Designing a minibinder against a bacterial DsrE family protein

The target is a bacterial DsrE family protein: MIRTVFLLLLLNVFSYADTIFAEPAPSIMEPRQIIFSINRGDDETIHHVLSSANNVLKYYGPEKVHMRIVAYYHGLRALLKKEKDIAVRIDALQQYDVEFVACENTMKTKQIKKEELIDDVEIVTAGIVEITERVKEGWIYIVP

The starting binder is: MTRSQIIQKAANLSRRLYPKRVKRIERKRREAGEAGAELADLLLAASKATFDRIMGILDEAAQ

The predicted pose of the binder on its target:
Amino acid sequence: MIRTVFLLLLLNVFSYADTIFAEPAPSIMEPRQIIFSINRGDDETIHHVLSSANNVLKYYGPEKVHMRIVAYYHGLRALLKKEKDIAVRIDALQQYDVEFVACENTMKTKQIKKEELIDDVEIVTAGIVEITERVKEGWIYIVP
Amino acid sequence: MTRSQIIQKAANLSRRLYPKRVKRIERKRREAGEAGAELADLLLAASKATFDRIMGILDEAAQ
């Protein structure tokens, strides 16, 4: 009786202590795939998305998750070379294969040339379509 | 997904990411010059070993 109640209490404590991953758990062969958007140009929004990506890397481990971050509309600011503090944070994430994607339609509207972007940015015609197609493939879409 | 589909998806991901990783390592080597050459060679070798391992798993699954 007392031993059985103690085991049930231990199970409840373990449930609160750790995140329970959905099955199948993330692995090197089957990583979580997460796509983020940045569509606002303020520092707080941009840095919050980058911090969220860092937390994802810490919790899953960099080899068990793959992330794409799509910047469009006012969020394209995040990918500009001139934004030095943001660029340093992006470079750190890119070392873990986090991919950054620019919306070409936004670049045209804002008259931003490819040479104004940081290194290793992928350019797609429409950021919204990129998000749509990844979600269709089963990527998890997150707007922090 | 089946085991074959999982392996194919991992291989497709690796095929997309590996060239990007190589390009980034080589760019950083050019920026650092001779001081960065040894680190770049180590990172390139590690990246290739991982890529070749995943490709080998795909080849085994196709048999």
């Amino acid at each position: 009786m007392i031993r059985t109640v103690f085991l049930l209490l231990l199970l409840n404590v373990f449930s609160y202590a750790d995140t329970i991953f959905a099955e199948p758990a993330p692995s090197i062969m089957e990583p979580r795939q997460i796509i983020f958007s940045i569509n606002r140009g303020d520092d707080e929004t941009i840095h919050h998305v980058l911090s969220s990506a860092n937390n994802v890397l810490k919790y899953y481990g960099p080899e068990k998750v793959h992330m794409r971050i799509v910047a469009y509309y006012h969020g394209l600011r995040a990918l500009l070379k001139k934004e030095k503090d943001i660029a340093v944070r992006i470079d750190a994430l890119q070392q873990y294969d986090v991919e950054f994607v620019a919306c070409e339609n936004t670049m045209k509207t804002k008259q931003i040339k490819k040479e104004e972007l940081i290194d290793d940015v992928e350019i797609v015609t429409a950021g919204i379509v990129e998000i749509t197609e990844r979600v269709k493939e089963g990527w998890i879409y997150i707007v922090p | 997904m089946t085991r074959s589909q999982i392996i194919q998806k991992a291989a497709n991901l690796s095929r997309r990411l590996y060239p990007k990783r190589v390009k980034r390592i080589e760019r950083k080597r050019r920026e650092a010059g001779e001081a960065g050459a040894e680190l770049a060679d180590l990172l390139l070798a590690a990246s290739k070993a991982t890529f070749d391992r995943i490709m080998g798993i795909l080849d085994e699954a196709a048999q």

All structures and outcomes described here are computed predictions rather than measurements, and real binding may differ.

Problem: In the binder's first helix, L17 rests against the target's H66, D97 and E99. Does L17F weaken the interaction?

Solution: Yes, it greatly weakens the predicted interaction, and the candidate has no reliable placement on the target. A rigid aromatic ring may fit poorly where leucine sits. The starting binder remains the best design so far.

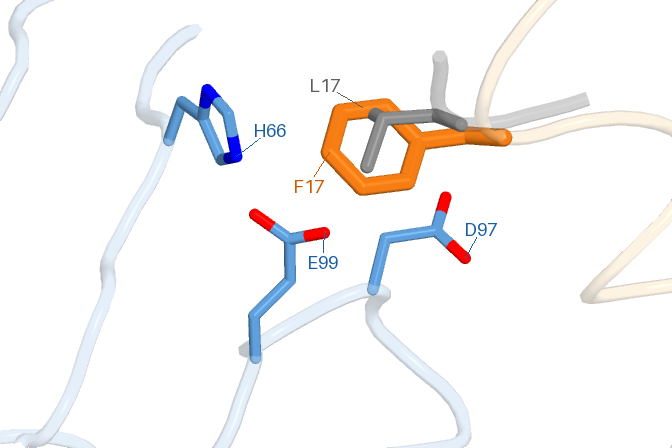
L17F is shown with target H66, D97 and E99, with the old side chain gray, the new one orange and target residues blue. Each close-up shows one of several predicted models, with close polar atoms joined by dashes; a bond that most other predictions lack is treated as absent in the text.

Problem: Near the beginning of that helix, binder I6 lies against the target's loop residues M29 and E30. What is the binding outcome of I6Y?

Solution: A predicted reduction. The tyrosine's contacts are uncertain, but its larger, more polar side chain may suit the methionine less well than isoleucine does.

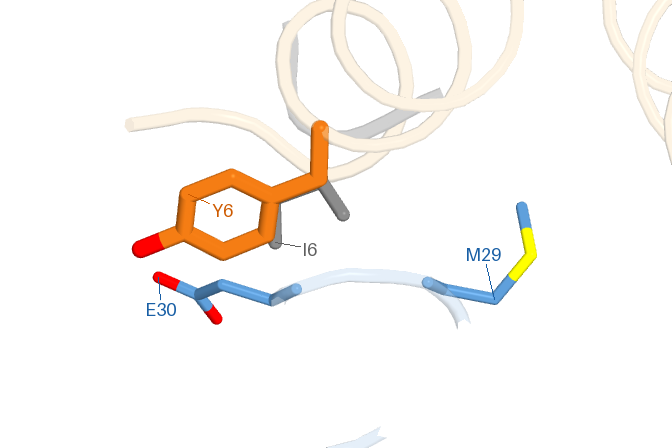
I6Y is shown beside target M29 and E30.

Problem: I57, in the binder's second helix, only grazes target M29. What consequence does I57V have for binding?

Solution: Essentially none is expected. Valine also just brushes M29, so the missing carbon probably matters little. Elsewhere, binder R24 gains a salt bridge to target D120 without evident benefit. The mutation is not kept.

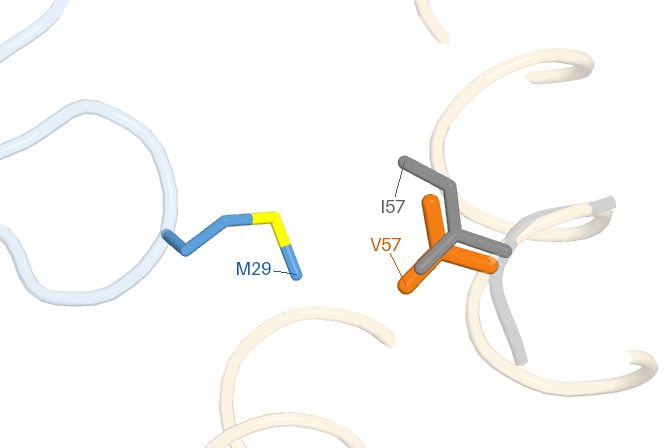
I57V is shown near target M29.

Problem: Binder E26, in the first helix, has no lasting contact with the target. Does the E26R candidate outperform the best design so far?

Solution: No, it is predicted to bind far worse, with no dependable bound arrangement. Direct contacts do not explain this. One possibility is that reversing a charge in a stretch already rich in lysine and arginine destabilizes the helix.

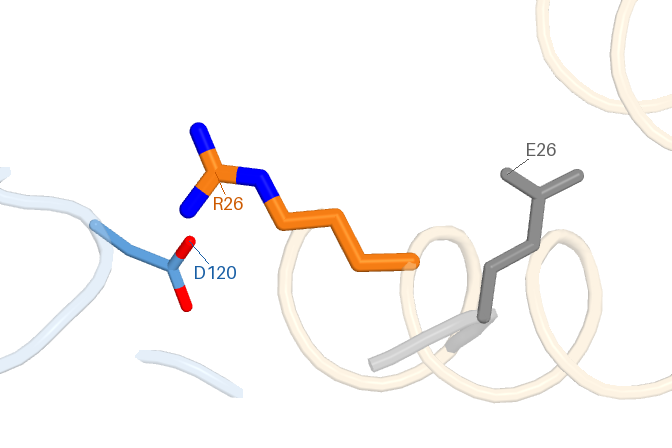
E26R is overlaid on the earlier design's pose, with target D120 drawn.

Problem: Midway along the first helix, binder R21 forms a salt bridge with target D97. What happens to binding in the R21P candidate?

Solution: It is expected to fall sharply, and how the two proteins meet becomes unclear. Proline has no charge to pair with aspartate and no backbone amide hydrogen to sustain a helix, so it probably costs both the salt bridge and the local shape.

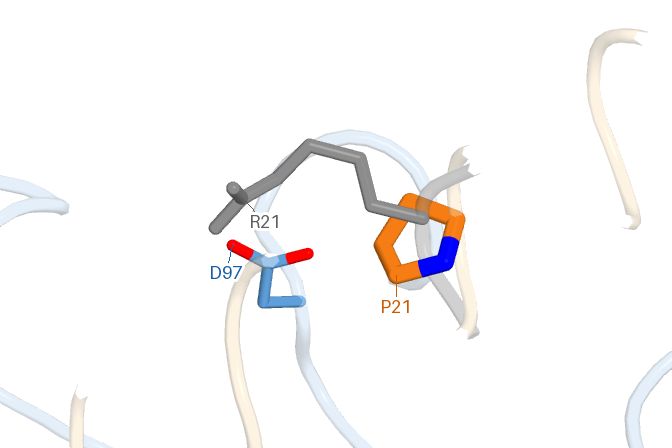
R21P is overlaid on the earlier design's pose beside target D97.

Problem: Farther along, binder R27 leans on target D119 and forms salt bridges with both D119 and D120. Does R27P weaken the interaction?

Solution: Yes, the modelled interaction is much weaker, and the binder finds no settled position. The likely cause is again twofold: an acidic target loop loses a positive partner, and proline disturbs the helix that faces it.

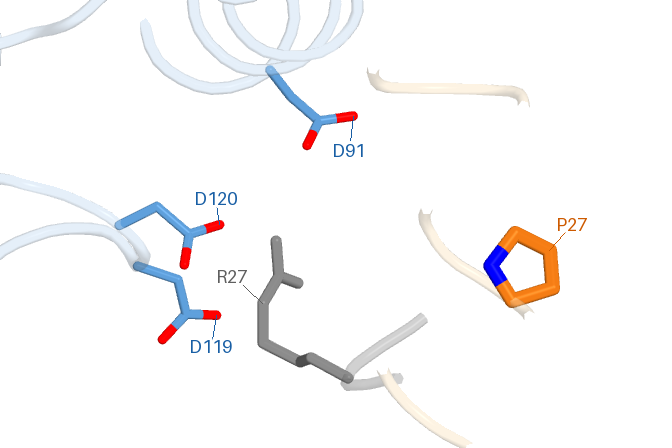
R27P is laid onto the earlier design's pose with target D91, D119 and D120.

Problem: Return to binder I6, which touches target M29 and E30. What is the binding outcome of I6L?

Solution: A reduction in predicted binding, with the new contacts unresolved. Leucine matches isoleucine in size and is similarly hydrophobic, but it branches farther from the backbone. Together with I6Y, this suggests that the position depends on shape as well as greasiness.

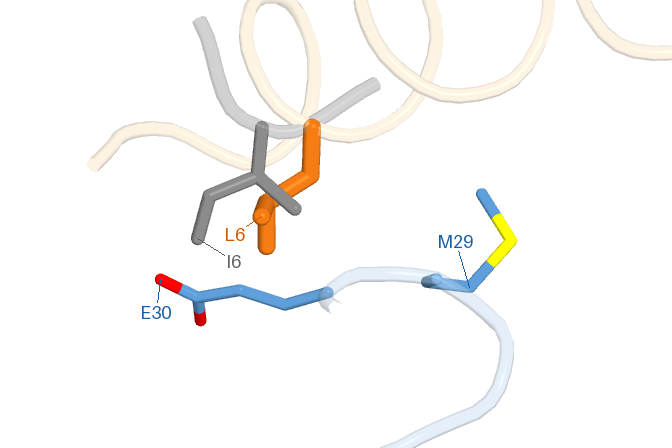
I6L is shown beside target M29 and E30.

Problem: K28, in the binder's first helix, makes a salt bridge with D91 on a target helix. What consequence does K28N have for binding?

Solution: Computed binding becomes weaker, and the candidate cannot be placed with confidence. Asparagine is shorter than lysine and neutral, so it presumably cannot replace the attraction to D91.

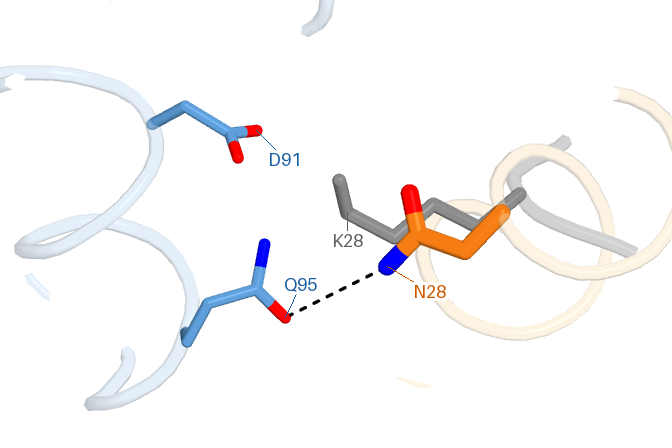
K28N is shown with target D91 and Q95.

Problem: Binder S14 lies in the first helix without consistently touching the target. Does the S14V candidate outperform the best design so far?

Solution: No, its predicted binding is far poorer, and no clear complex emerges. There is no direct contact whose loss would account for this. Valine, bulkier and branched close to the backbone, might disturb the binder's own packing.

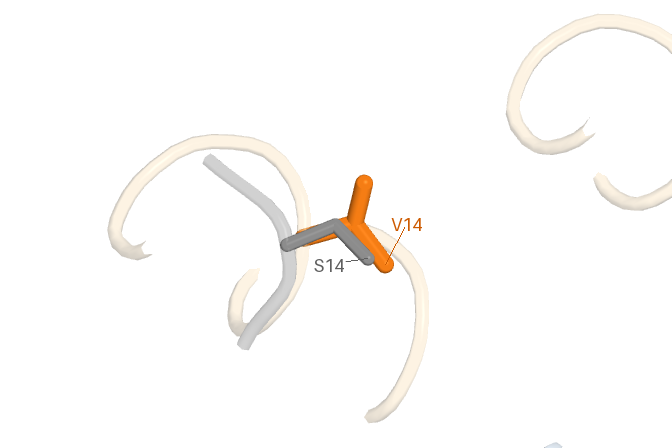
S14V is laid onto the earlier design's pose, with no target residue close enough to draw.

Problem: Binder A10, one helical turn earlier, sits against target M29. What happens to binding in the A10Y candidate?

Solution: It is expected to stay put. Tyrosine keeps the contact with M29 and also reaches target I28. There seems to be room for a large side chain here, but touching more of the target brings no clear advantage, and alanine stays.

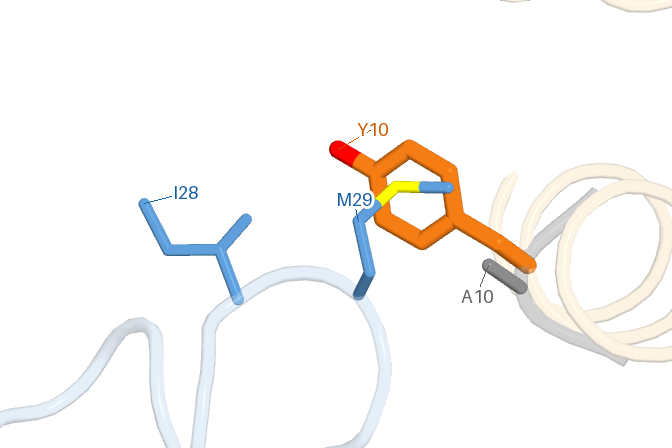
A10Y is shown with target I28 and M29.

Problem: Binder K23, in the first helix, makes only glancing contact with target D120. Does K23L weaken the interaction?

Solution: Yes, the predicted interaction weakens, and its geometry becomes uncertain. So slight a contact hardly explains the result, though lysine may help through longer-range attraction to the acidic loop, which leucine cannot offer.

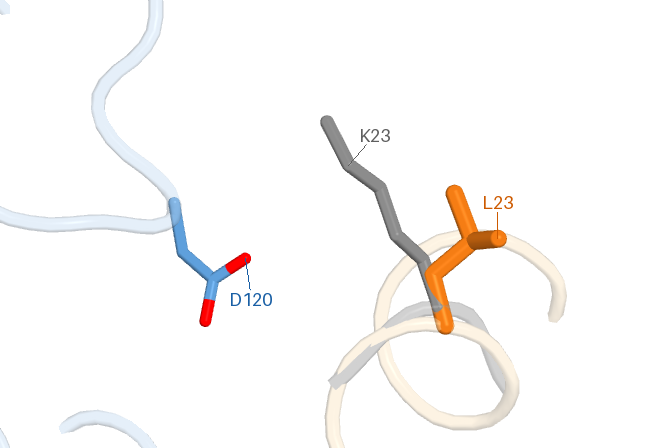
K23L is shown near target D120.

Problem: Next door, binder R24 lies against target Q94, donates a hydrogen bond to its backbone and forms a salt bridge with target D97. What is the binding outcome of R24N?

Solution: A large predicted reduction, leaving no trustworthy picture of the interface. Arginine combines length, positive charge and several hydrogen bond donors. Asparagine can form hydrogen bonds too, but it lacks the charge and probably the reach.

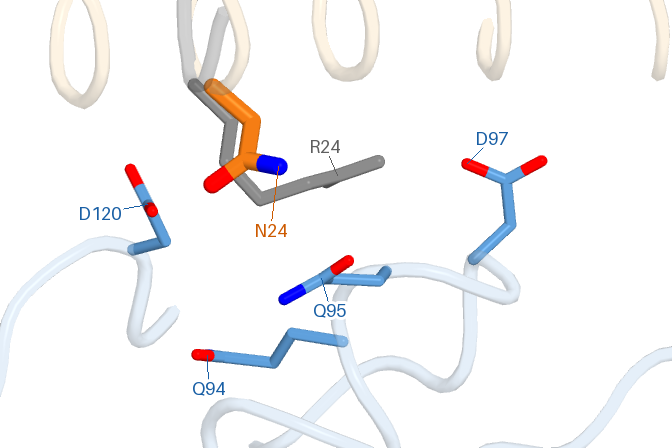
R24N is overlaid on the earlier design's pose with target Q94, Q95, D97 and D120.

Problem: Stay with binder R24 and its target partners Q94 and D97. What consequence does R24H have for binding?

Solution: Modelled binding becomes much weaker, again without a well-defined placement. Histidine is short compared with arginine and mostly uncharged at neutral pH, which supports the idea that polarity alone is not enough here.

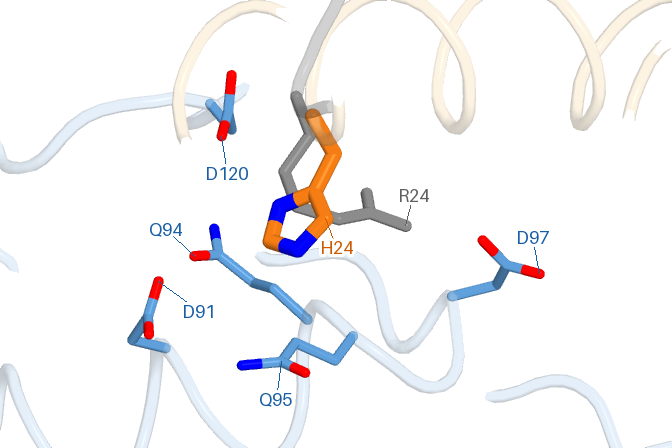
R24H is laid onto the earlier design's pose with target D91, Q94, Q95, D97 and D120.

Problem: Consider binder L17 again, nestled against target H66, D97 and E99. Does the L17H candidate outperform the best design so far?

Solution: No, it falls far short in predicted binding, and its contacts cannot be assigned reliably. Histidine is polar, like these neighbors, yet it fares badly just as phenylalanine does. Both are flat rings, so the site may prefer leucine's aliphatic shape.

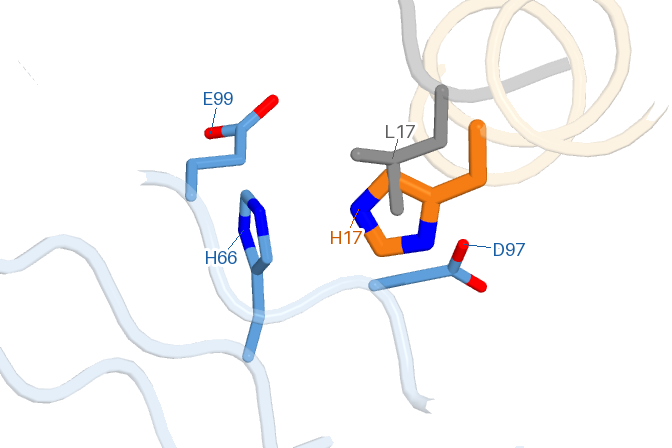
L17H is shown with target H66, D97 and E99.

Problem: Binder S4 sits at the beginning of the first helix and makes no regular contact with the target. What happens to binding in the S4P candidate?

Solution: It is expected to rise greatly, and this candidate becomes the best design so far. P4 also stays clear of lasting contact, but others appear: binder R21 donates a hydrogen bond to the backbone of target Q95, binder R24 settles against target D120, and R53 in the binder's second helix forms a salt bridge with target E63.

Unlike positions 21 and 27, position 4 lies around the helix's first turn, where the backbone need not donate a helical hydrogen bond. Proline's rigidity may steady the helix there and help the interface indirectly.

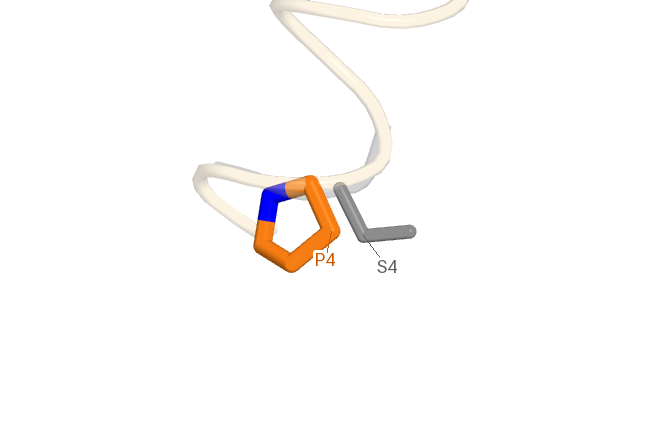
S4P is shown with no target residue close enough to draw.

Problem: With S4P carried forward, turn to binder R16 in the first helix. It forms a salt bridge with target E99 but lies near the positive charge of target R68. Does R16Y weaken the interaction?

Solution: No, the predicted interaction tightens greatly, making S4P+R16Y the best design so far. Y16 rests against E99 and forms a hydrogen bond with it. Binder K20 is no longer close to R68 either, while binder L17 loses its packing against target H66 and E99. Tyrosine probably suits this mixed-charge patch on the target's strands because it engages the glutamate without repelling the arginine.

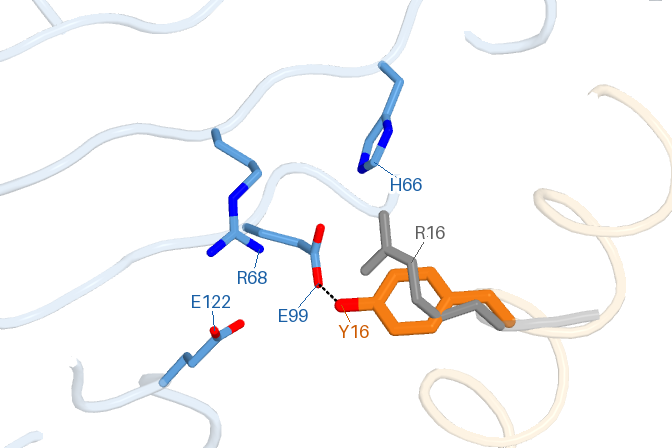
R16Y is shown with target H66, R68, E99 and E122.

Problem: In S4P+R16Y, binder R3 at the start of the first helix just brushes target M29. What is the binding outcome of adding R3M?

Solution: No meaningful shift is predicted. Methionine touches M29 just as lightly, although binder A61 now packs against that residue. Position 3 seems too peripheral for the swap to matter, and the mutation is not kept.

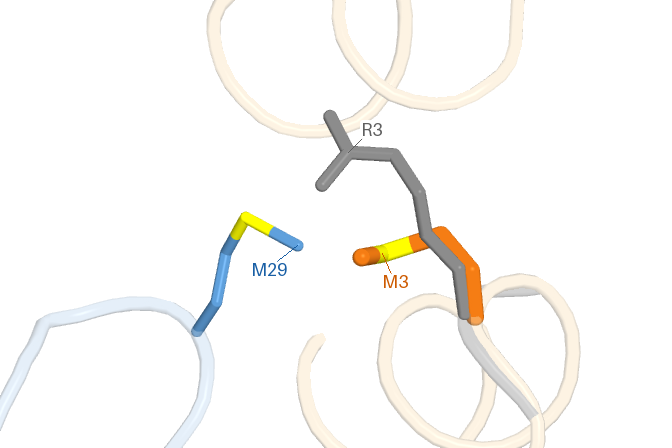
R3M is shown near target M29.

Problem: In S4P+R16Y, binder R24 forms salt bridges with target D91 and D120, makes hydrogen bonds to Q94 and the D91 backbone, and lies against Q94 and D120. What consequence does adding R24Y have for binding?

Solution: Computed binding becomes far weaker, with no convincing bound arrangement, so arginine stays. Tyrosine helps at position 16, where a positive target residue is nearby, but here the charged partners are both acidic. Like asparagine and histidine, it probably cannot stand in for arginine's charge and network of hydrogen bonds.

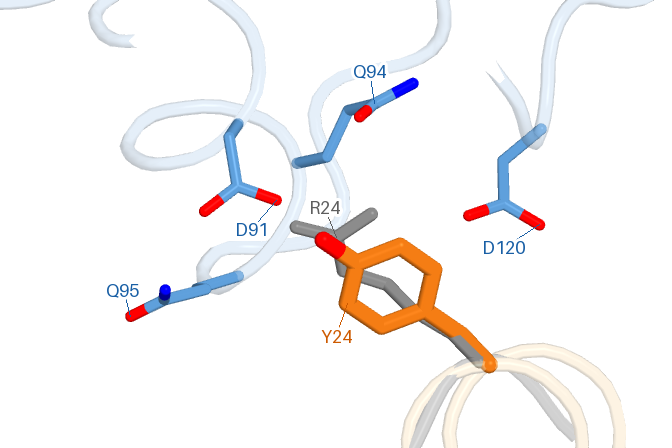
R24Y is overlaid on the earlier design's pose with target D91, Q94, Q95 and D120.

The best design overall is S4P+R16Y, which has a confidently modelled interface and is predicted to bind far better than the starting binder: MTRPQIIQKAANLSRYLYPKRVKRIERKRREAGEAGAELADLLLAASKATFDRIMGILDEAAQ

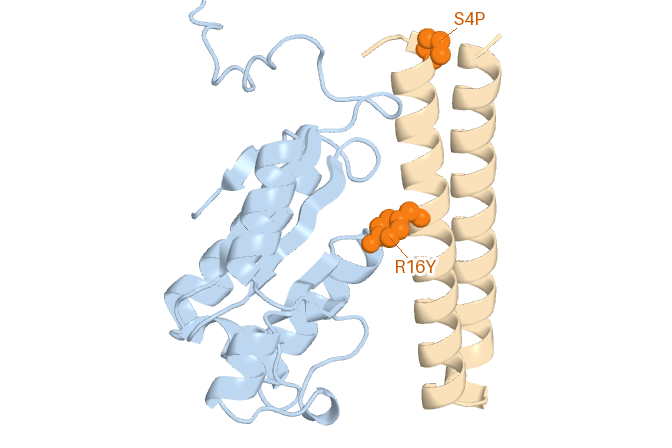
The whole final complex is shown with the target pale blue, the binder pale orange and the side chains changed by S4P+R16Y as orange spheres.

For this target, the predictions favor a binder whose first helix carries most of the interface and changes chemistry along its length. At one end, hydrophobic I6, I7 and A10 gather around target M29, with isoleucine preferred over leucine or tyrosine at position 6. In the middle, binder K9 forms a hydrogen bond with target Q33, L13 meets target H66, and L17 meets target D97. Neutral tyrosine is favored over arginine at position 16, beside target E99 and R68.

Farther along, the predictions favor long, positive side chains. Binder K20, R21, R24, R27 and K28 pair with the acidic surface formed by target D91, D97, E99, D119 and D120, and R24 tolerates none of the replacements tried. The second helix adds support, with binder R53 pairing with target E63 and binder I54 and L58 lying against target I28 and M29, respectively.

Proline is favored at position 4 but disfavored at 21 and 27, within the helix. The predictions also argue against rings at position 17, against giving up the lysines at 23 and 28, and against assuming that residues with no lasting target contact, such as S14 and E26, are free to change.